# A nanobody against a bacterial nucleotidyltransferase domain

## The starting design

The starting design was a nanobody directed at a bacterial polymerase beta nucleotidyltransferase domain-containing protein. All structures and outcomes here come from prediction rather than measurement, and real binding may differ.

Target sequence: MEKNLKVNDEYKILLEKELKRIVQNIKLNYNPNKIILFGSLADGKPSRESDIDLIVIKETKENPWKRIEKVDCFIDHSIPVELLVYTPEEIEERIRMNDFFVKEILEKGKVLYER

Starting nanobody: EVQLVESGGGLVQAGDSLRLSCTASGRTFGNYDFAWFRQAPGKEREFVSVIHWLKGTTDYADSVRGRFSISADSAKNTVYLQMNSLKPEDTAVYYCAVRIGASPRYWGIPIFYYHWGQGTQVTVSS

Backbone model:
């Protein structure tokens, strides 16, 4: 237990360093409306299995696959990253549908960038 | 653009087997998860099975574990779902979907799948 907690602290530092780099790259190259961190890193409880979990909100007419491919190009995959890319309207629609996952991200997620 | 085309659906009797195919076109595949979801009338879309294209790791919904098997053929850019011991409860439209992902945590969550096929109908009669 003590050994696992120390390893998680070291990994948390690495995750946070990579997160800052990723957010900056997305901000500068994609110019989104908002970036929200969710998952275990946002909760402050990362483990060795933790990913960087991001939702990027961007006003765009591109189909969802193209958005994901474009943002994925700005990510250095030295750390696992889970990525969602949606428009503000799509997020509002999910809220109206009572999508629990989206609502939880918005309620408990950490906003890393907002225009 | 990636296109996904499902095939292999049909009408069968309980206890029969079917093999669904999902052929992808337009790109060379890399670090992707391919999944099967299904939707019965009046119900929400539910996870069935997933395979990580490069790693070959798989997972299954409890309702199909032991009966269904997912596999991939990289030479044909095709993912298969072998469905054995079919039950009337398996009746649904089956969808192939794809995501870029790193974590099995989100394998069963549809919002993480950004491209979907048009679906293929599977009907299992008693």
């Amino acid at each position: 237990m003590e050994k696992n907690l120390k390893v998680n602290d070291e990994y948390k530092i690495l995750l946070e360093k990579e997160l800052k780099r990723i957010v900056q790259n997305i901000k500068l190259n994609y110019n989104p409306n908002k970036i929200i961190l969710f998952g275990s890193l946002a909760d402050g409880k990362p483990s060795r299995e933790s990913d960087i979990d991001l939702i990027v909100i961007k006003e765009t007419k591109e189909n969802p696959w193209k958005r994901i491919e474009k943002v994925d190009c700005f990510i250095d995959h030295s750390i696992p990253v889970e990525l969602l890319v949606y428009t503000p309207e799509e997020i509002e629609e999910r809220i109206r549908m009572n999508d629990f996952f989206v609502k939880e991200i918005l309620e408990k997620g950490k906003v890393l960038y907002e225009r | 653009e990636v296109q996904l085309v499902e095939s292999g659906g049909g009408l069968v009797q309980a206890g029969d087997s079917l093999r669904l195919s999902c052929t992808a076109s337009g790109r060379t595949f890399g670090n992707y998860d391919f999944a099967w979801f299904r939707q019965a009338p009046g119900k929400e879309r539910e996870f069935v099975s997933v395979i990580h294209w490069l790693k070959g790791t798989t997972d299954y919904a409890d309702s199909v574990r032991g009966r269904f098997s997912i596999s991939a053929d990289s030479a044909k850019n095709t993912v298969y779902l072998q469905m054995n011991s079919l039950k009337p409860e398996d009746t649904a439209v089956y969808y192939c979907a794809v995501r870029i992902g790193a974590s099995p945590r989100y394998w069963g969550i549809p919002i993480f799948y950004y491209h979907w096929g048009q679906g293929t109908q599977v009907t299992v009669s008693s």

Residues are numbered sequentially along each chain, not by an antibody scheme, and all mutations were in the binder.

The binder's CDR3 loop made most of the interface. Its Arg99, Ala102, Ser103, Arg105 and Tyr106 lay along strands carrying the target's acidic Asp53 and Glu82. Its Tyr106, Ile109, Ile111 and Phe112 covered a hydrophobic patch around target Phe38, Leu84 and Phe101. Binder Tyr32, Ile100 and Tyr114 rested on the helix bearing target Trp65 and Ile68.

## The hydrophobic patch and the CDR1 edge

Ile111→Val with Tyr114→His was predicted to be harmless. Val111 kept the backbone hydrogen bond to target Tyr86 but no longer reached Leu84 or Arg94. His114 retained only the contacts with target Trp65 and Ile68. Some of the original packing was apparently dispensable, and the parent sequence stayed unchanged.

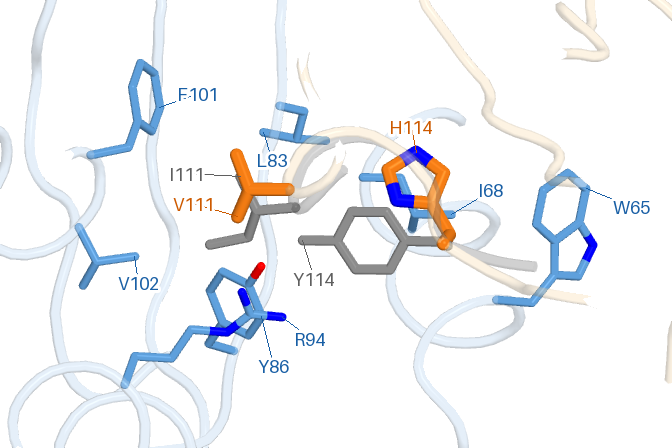
Ile111→Val and Tyr114→His near target Trp65, Ile68, Tyr86 and Phe101, with old side chains gray, new ones orange and target residues blue. Dashes in these pictures mark polar contacts in a single prediction; the discussion ignores those that don't recur across predictions.

Asn31→Arg came out ahead in the prediction. The asparagine in CDR1 had made no lasting contact, whereas arginine formed a salt bridge with target Asp72 and packed against His77. Its length and positive charge probably let it reach an unused acidic site. This variant became the parent sequence.

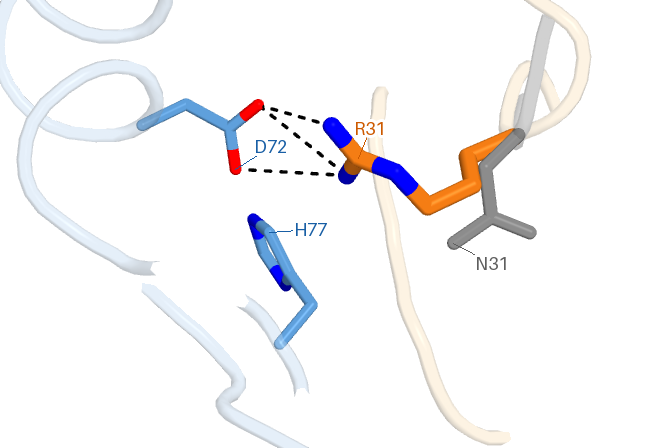
Asn31→Arg with target Asp72 and His77.

## The acidic strands

Ser103→Arg with Tyr114→Leu was predicted to be very harmful. In the parent sequence, Ser103 hydrogen-bonded to target Asp51 and the Glu82 backbone, while Tyr114 lay against target Pro64, Trp65 and Ile68. The variant could not be placed reliably on the target. Arginine may have been too bulky despite the acidic surroundings, but either mutation could have been responsible.

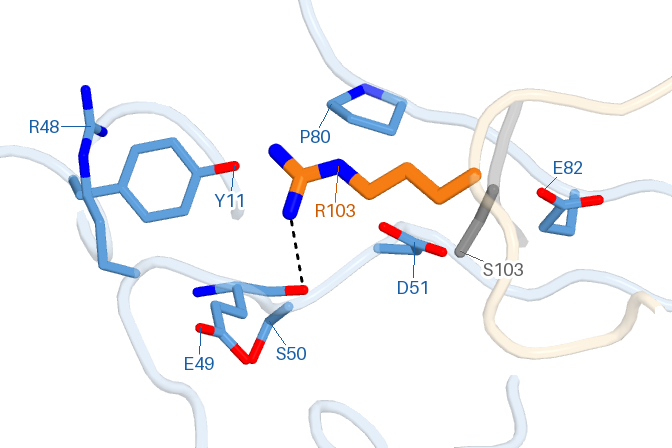
Ser103→Arg near target Glu49, Asp51, Pro80 and Glu82.

Arg27→Tyr with Arg99→Asn came out level and was not kept. Binder position 27 had no persistent contact in either the parent sequence or the variant. Asn99 gave up the salt bridge to target Glu82 and only grazed Trp65. That bridge seemed expendable, although small contact shifts elsewhere may have compensated.

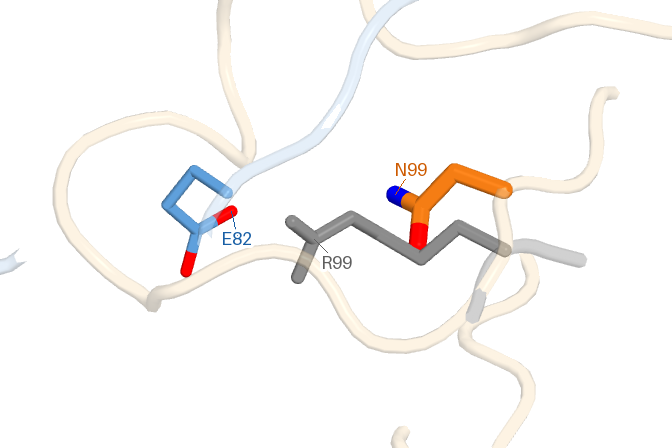
Arg99→Asn with target Glu82.

Ala102→Glu with Tyr106→Asp fell far behind in the prediction, and no dependable binding arrangement emerged. Ala102 had sat against target Pro80 and Glu82. Tyr106 had packed on target Phe38 and Phe101 and hydrogen-bonded to Asp53. The pair removed that ring and brought negative charges toward an acidic surface, so both repulsion and lost packing were plausible causes.

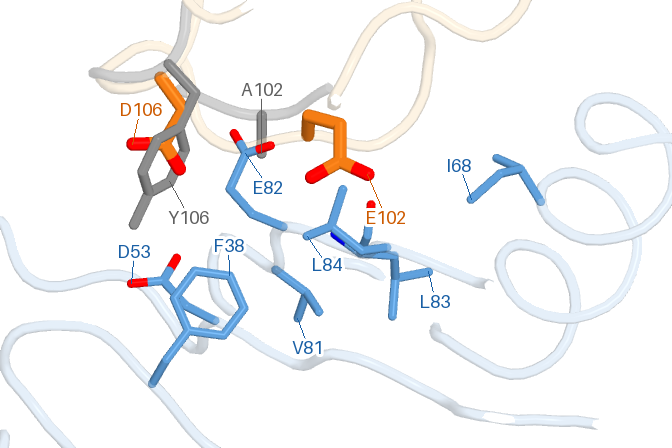
Tyr106→Asp and Ala102→Glu, laid onto the earlier design's pose, near target Phe38, Asp53 and Glu82.

## The Trp65 helix and the Pro80 loop

Tyr32→Leu made no appreciable difference to the prediction. Leucine packed against target Trp65 as tyrosine had, suggesting that this contact did not need an aromatic ring. The parent sequence kept Tyr32.

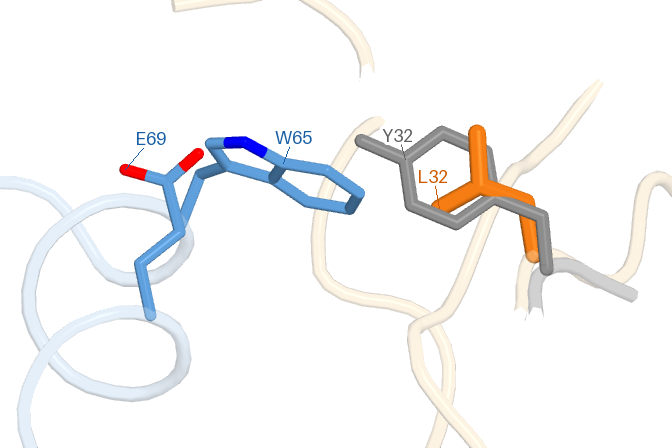
Tyr32→Leu near target Trp65 and Glu69.

Ala102→Leu was predicted to be harmful. Leucine still touched target Pro80, but the backbone hydrogen bond to Glu82 disappeared. A larger side chain probably prevented the loop from lying close to the strand.

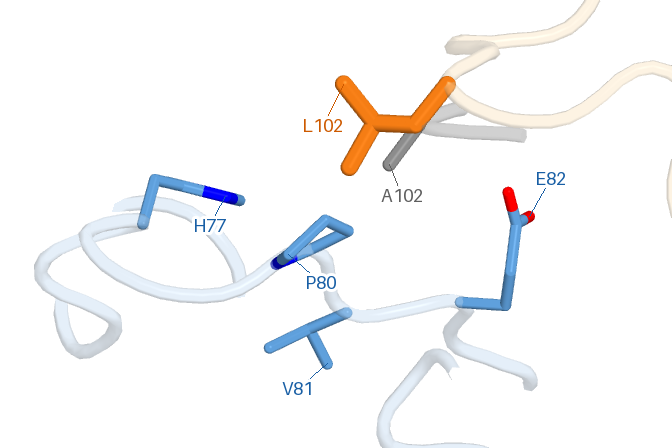
Ala102→Leu among target His77, Pro80, Val81 and Glu82.

Ile100→Leu with Gly101→Ala was harmless in the prediction and was not carried forward. Leu100 kept target Ile68 and exchanged Trp65 and Glu69 for Asp72, while Ala101 lost glycine's faint contact with target Glu82. Binder Ala102 lost its backbone bond here too, but Ser103 gained a hydrogen bond to target Glu82, which may have made up for it.

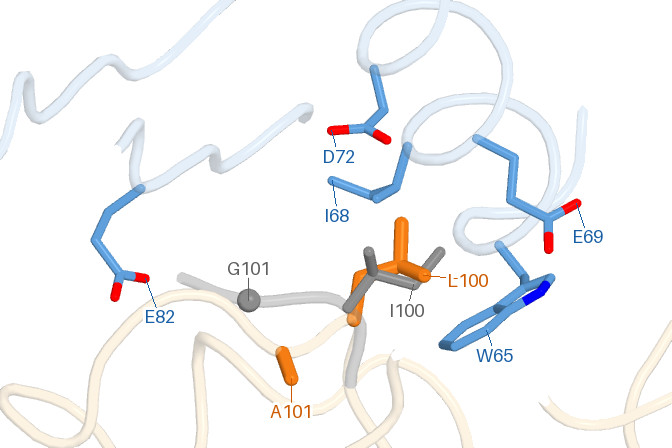
Ile100→Leu and Gly101→Ala near target Trp65, Ile68, Asp72 and Glu82.

Ile100→Leu with Tyr114→Gln was predicted to be helpful. Leu100 packed only against target Asp72. Gln114 preserved the packing on target Pro64, Trp65 and Ile68 but lost tyrosine's hydrogen bond to the Leu83 backbone. The contacts did not explain the gain, and neither mutation was tested alone. Both entered the parent sequence.

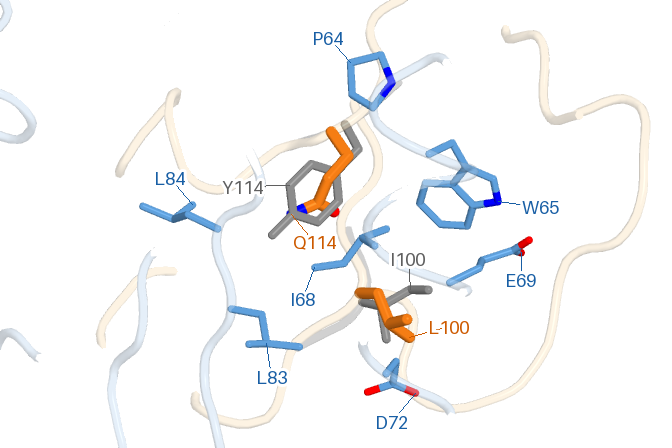
Tyr114→Gln and Ile100→Leu near target Pro64, Trp65, Ile68 and Asp72.

## The Phe101 patch and its borders

Tyr32→Arg with Phe112→Trp came out far behind in the prediction. Arg32 still lay against target Trp65. Trp112 kept phenylalanine's contacts with target Phe38 and Leu84 and added Glu82, Leu83 and Phe101. However, binder Ala102 left target Pro80, and binder Ser103 lost its bond to target Asp51. The larger ring may have displaced the loop, though the arginine could also have contributed.

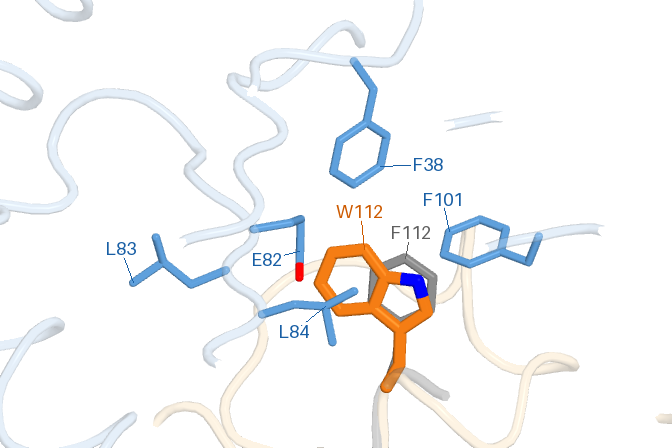
Phe112→Trp among target Phe38, Glu82, Leu84 and Phe101.

Pro110→Glu with His115→Gln came out ahead in the prediction. Proline had held no steady contact, while glutamate formed a salt bridge with target Arg94. Binder position 115 only brushed target Trp65 before and after. The new charge pair was the likelier explanation, although it was not tested separately. Both mutations were carried forward.

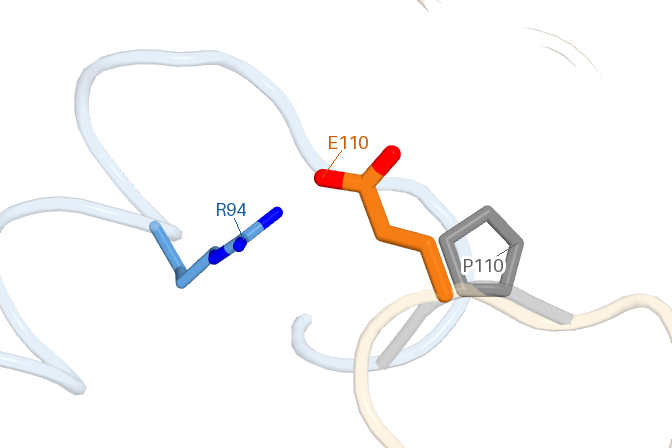
Pro110→Glu with target Arg94.

Ile109→Thr with Gln114→Trp was predicted to be harmful. The smaller, more polar threonine lost isoleucine's packing on target Phe101. Trp114 kept glutamine's contacts and extended to target Leu84, Val85 and Tyr86, but the bridge from binder Glu110 to target Arg94 broke. Broader contact at one position evidently did not ensure a better interface.

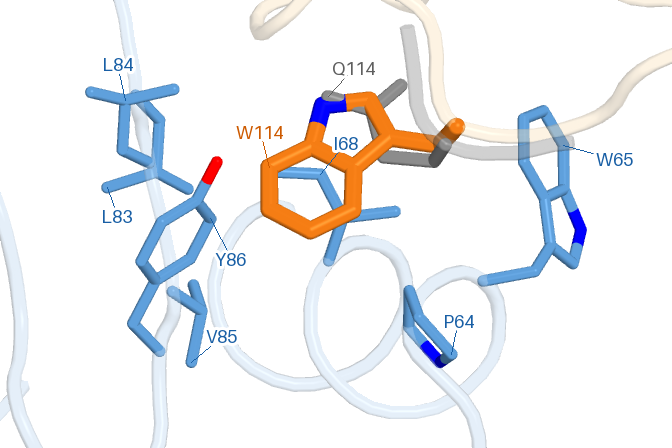
Gln114→Trp near target Pro64, Trp65, Ile68, Leu84 and Tyr86.

Phe112→Ile with Gln114→Trp dropped far behind in the prediction. Ile112 held on to target Leu84 but lost Phe38 and Phe101, and Trp114 lacked glutamine's contact with target Trp65. Binder Ala102 also lost its backbone bond and Glu110 its salt bridge, suggesting a disturbance along much of CDR3.

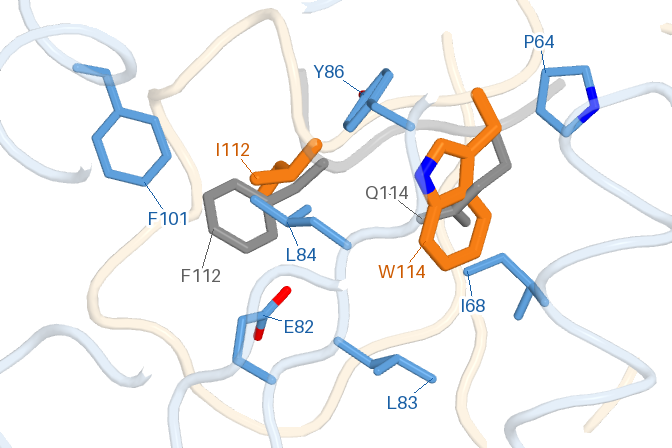
Gln114→Trp and Phe112→Ile near target Pro64, Ile68, Leu84 and Phe101.

Gln114→Trp alone was predicted to be very harmful. Tryptophan touched target Pro64, Trp65 and Ile68, just as glutamine had, while target Trp65 lost binder Val98 and gained binder Glu1. These modest shifts did not account for so large a loss. Since tyrosine, histidine and glutamine had all been accommodated, tryptophan may have been too bulky.

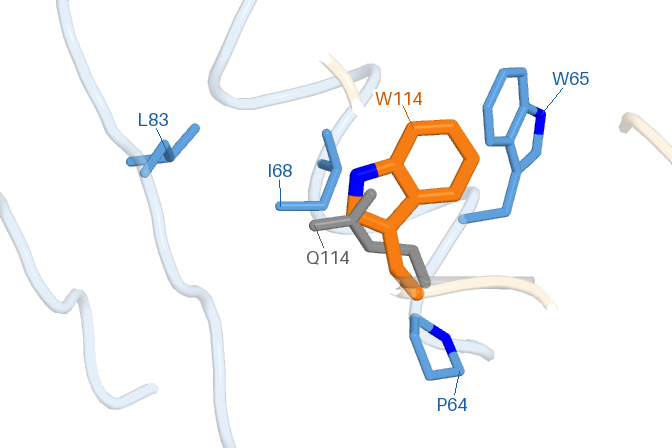
Gln114→Trp near target Pro64, Trp65, Ile68 and Leu83.

Phe112→Ile by itself also came out far behind in the prediction. The contacts with target Phe38 and Phe101 again vanished, and neighboring binder Ile111 slipped off target Leu84. Hydrophobicity alone seemed insufficient: a short, branched side chain could not span the patch as the flat ring did.

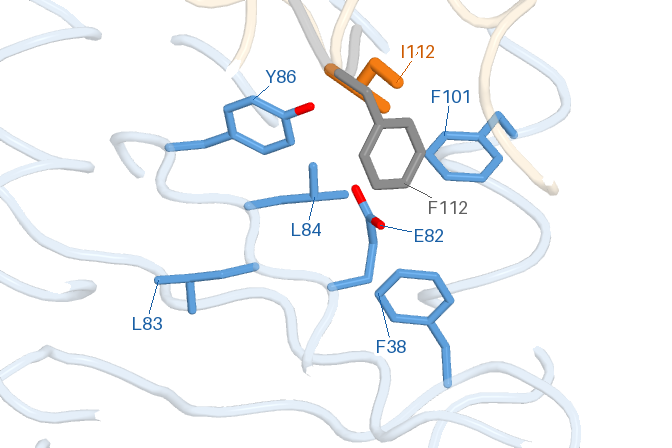
Phe112→Ile among target Phe38, Leu84, Tyr86 and Phe101.

Tyr106→Thr with Ile109→Leu was strongly harmful in the prediction. Leu109 maintained the packing on target Phe101. Thr106 hydrogen-bonded to target Glu82 but lost Phe38, Asp53 and Phe101, and the binder's Ala102 backbone bond and Glu110 bridge went as well. The missing tyrosine was the more likely cause, though the pair left this unproven.

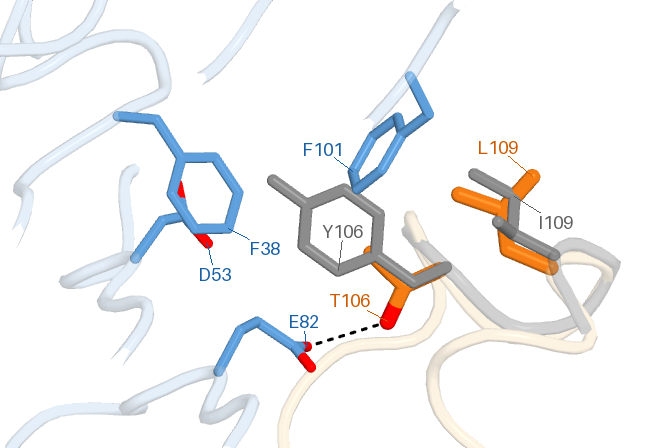
Tyr106→Thr and Ile109→Leu near target Phe38, Asp53, Glu82 and Phe101.

Ala102→Asn with Phe112→Ile landed far behind in the prediction. Asn102 kept target Pro80 but lost Val81 and Glu82, including the backbone bond. Ile112 once more reached only target Leu84. Because Phe112→Ile had been very harmful alone, the asparagine's share could not be judged.

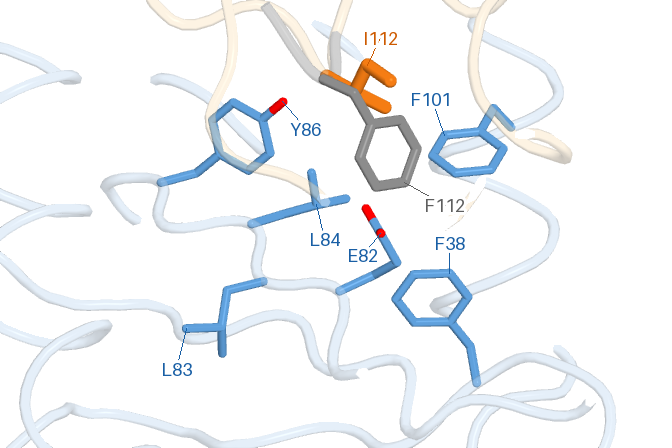
Phe112→Ile near target Phe38, Glu82, Leu84 and Phe101.

## The resulting design

The best design carried Asn31→Arg, Ile100→Leu, Pro110→Glu, Tyr114→Gln and His115→Gln. It came out far ahead of the starting design in the prediction, although its modelled interface was only moderately confident.

Final nanobody: EVQLVESGGGLVQAGDSLRLSCTASGRTFGRYDFAWFRQAPGKEREFVSVIHWLKGTTDYADSVRGRFSISADSAKNTVYLQMNSLKPEDTAVYYCAVRLGASPRYWGIEIFYQQWGQGTQVTVSS

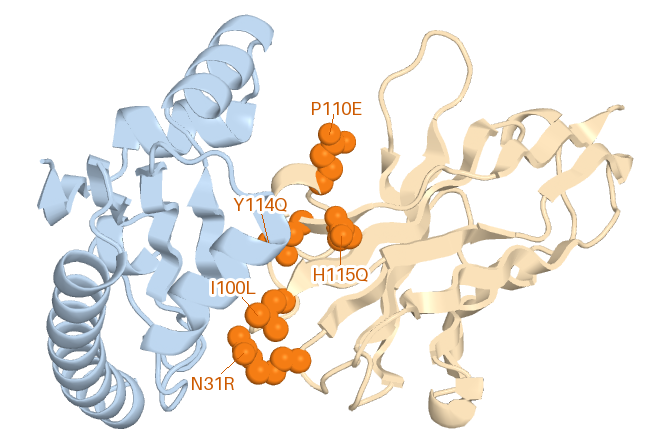
The final complex, with the target pale blue, the binder pale orange and side chains that differ from the start as orange spheres.

## What this target wants from a binder

The predictions favored an aromatic core over target Phe38, Leu84 and Phe101. Binder position 112 did best as phenylalanine. Tyrosine at 106, which also hydrogen-bonded to target Asp53, looked worth preserving, though it was only replaced in pairs. Aliphatic residues at binder positions 109 and 111 completed this packing.

Along the target's Glu82 strand, they favored a small alanine at binder position 102 and probably serine at 103. At the edges they favored complementary charges: binder Arg31 against target Asp72 and, less certainly, binder Glu110 against target Arg94. Beside target Trp65, binder position 32 accepted tyrosine or leucine, and glutamine at 114 did well together with Leu100.

The clearest things to avoid in the binder were leucine at 102, isoleucine at 112 and tryptophan at 114. Paired mutations also argued against acidic residues facing target Asp53 and Glu82, and against extra bulk at binder positions 103 and 112.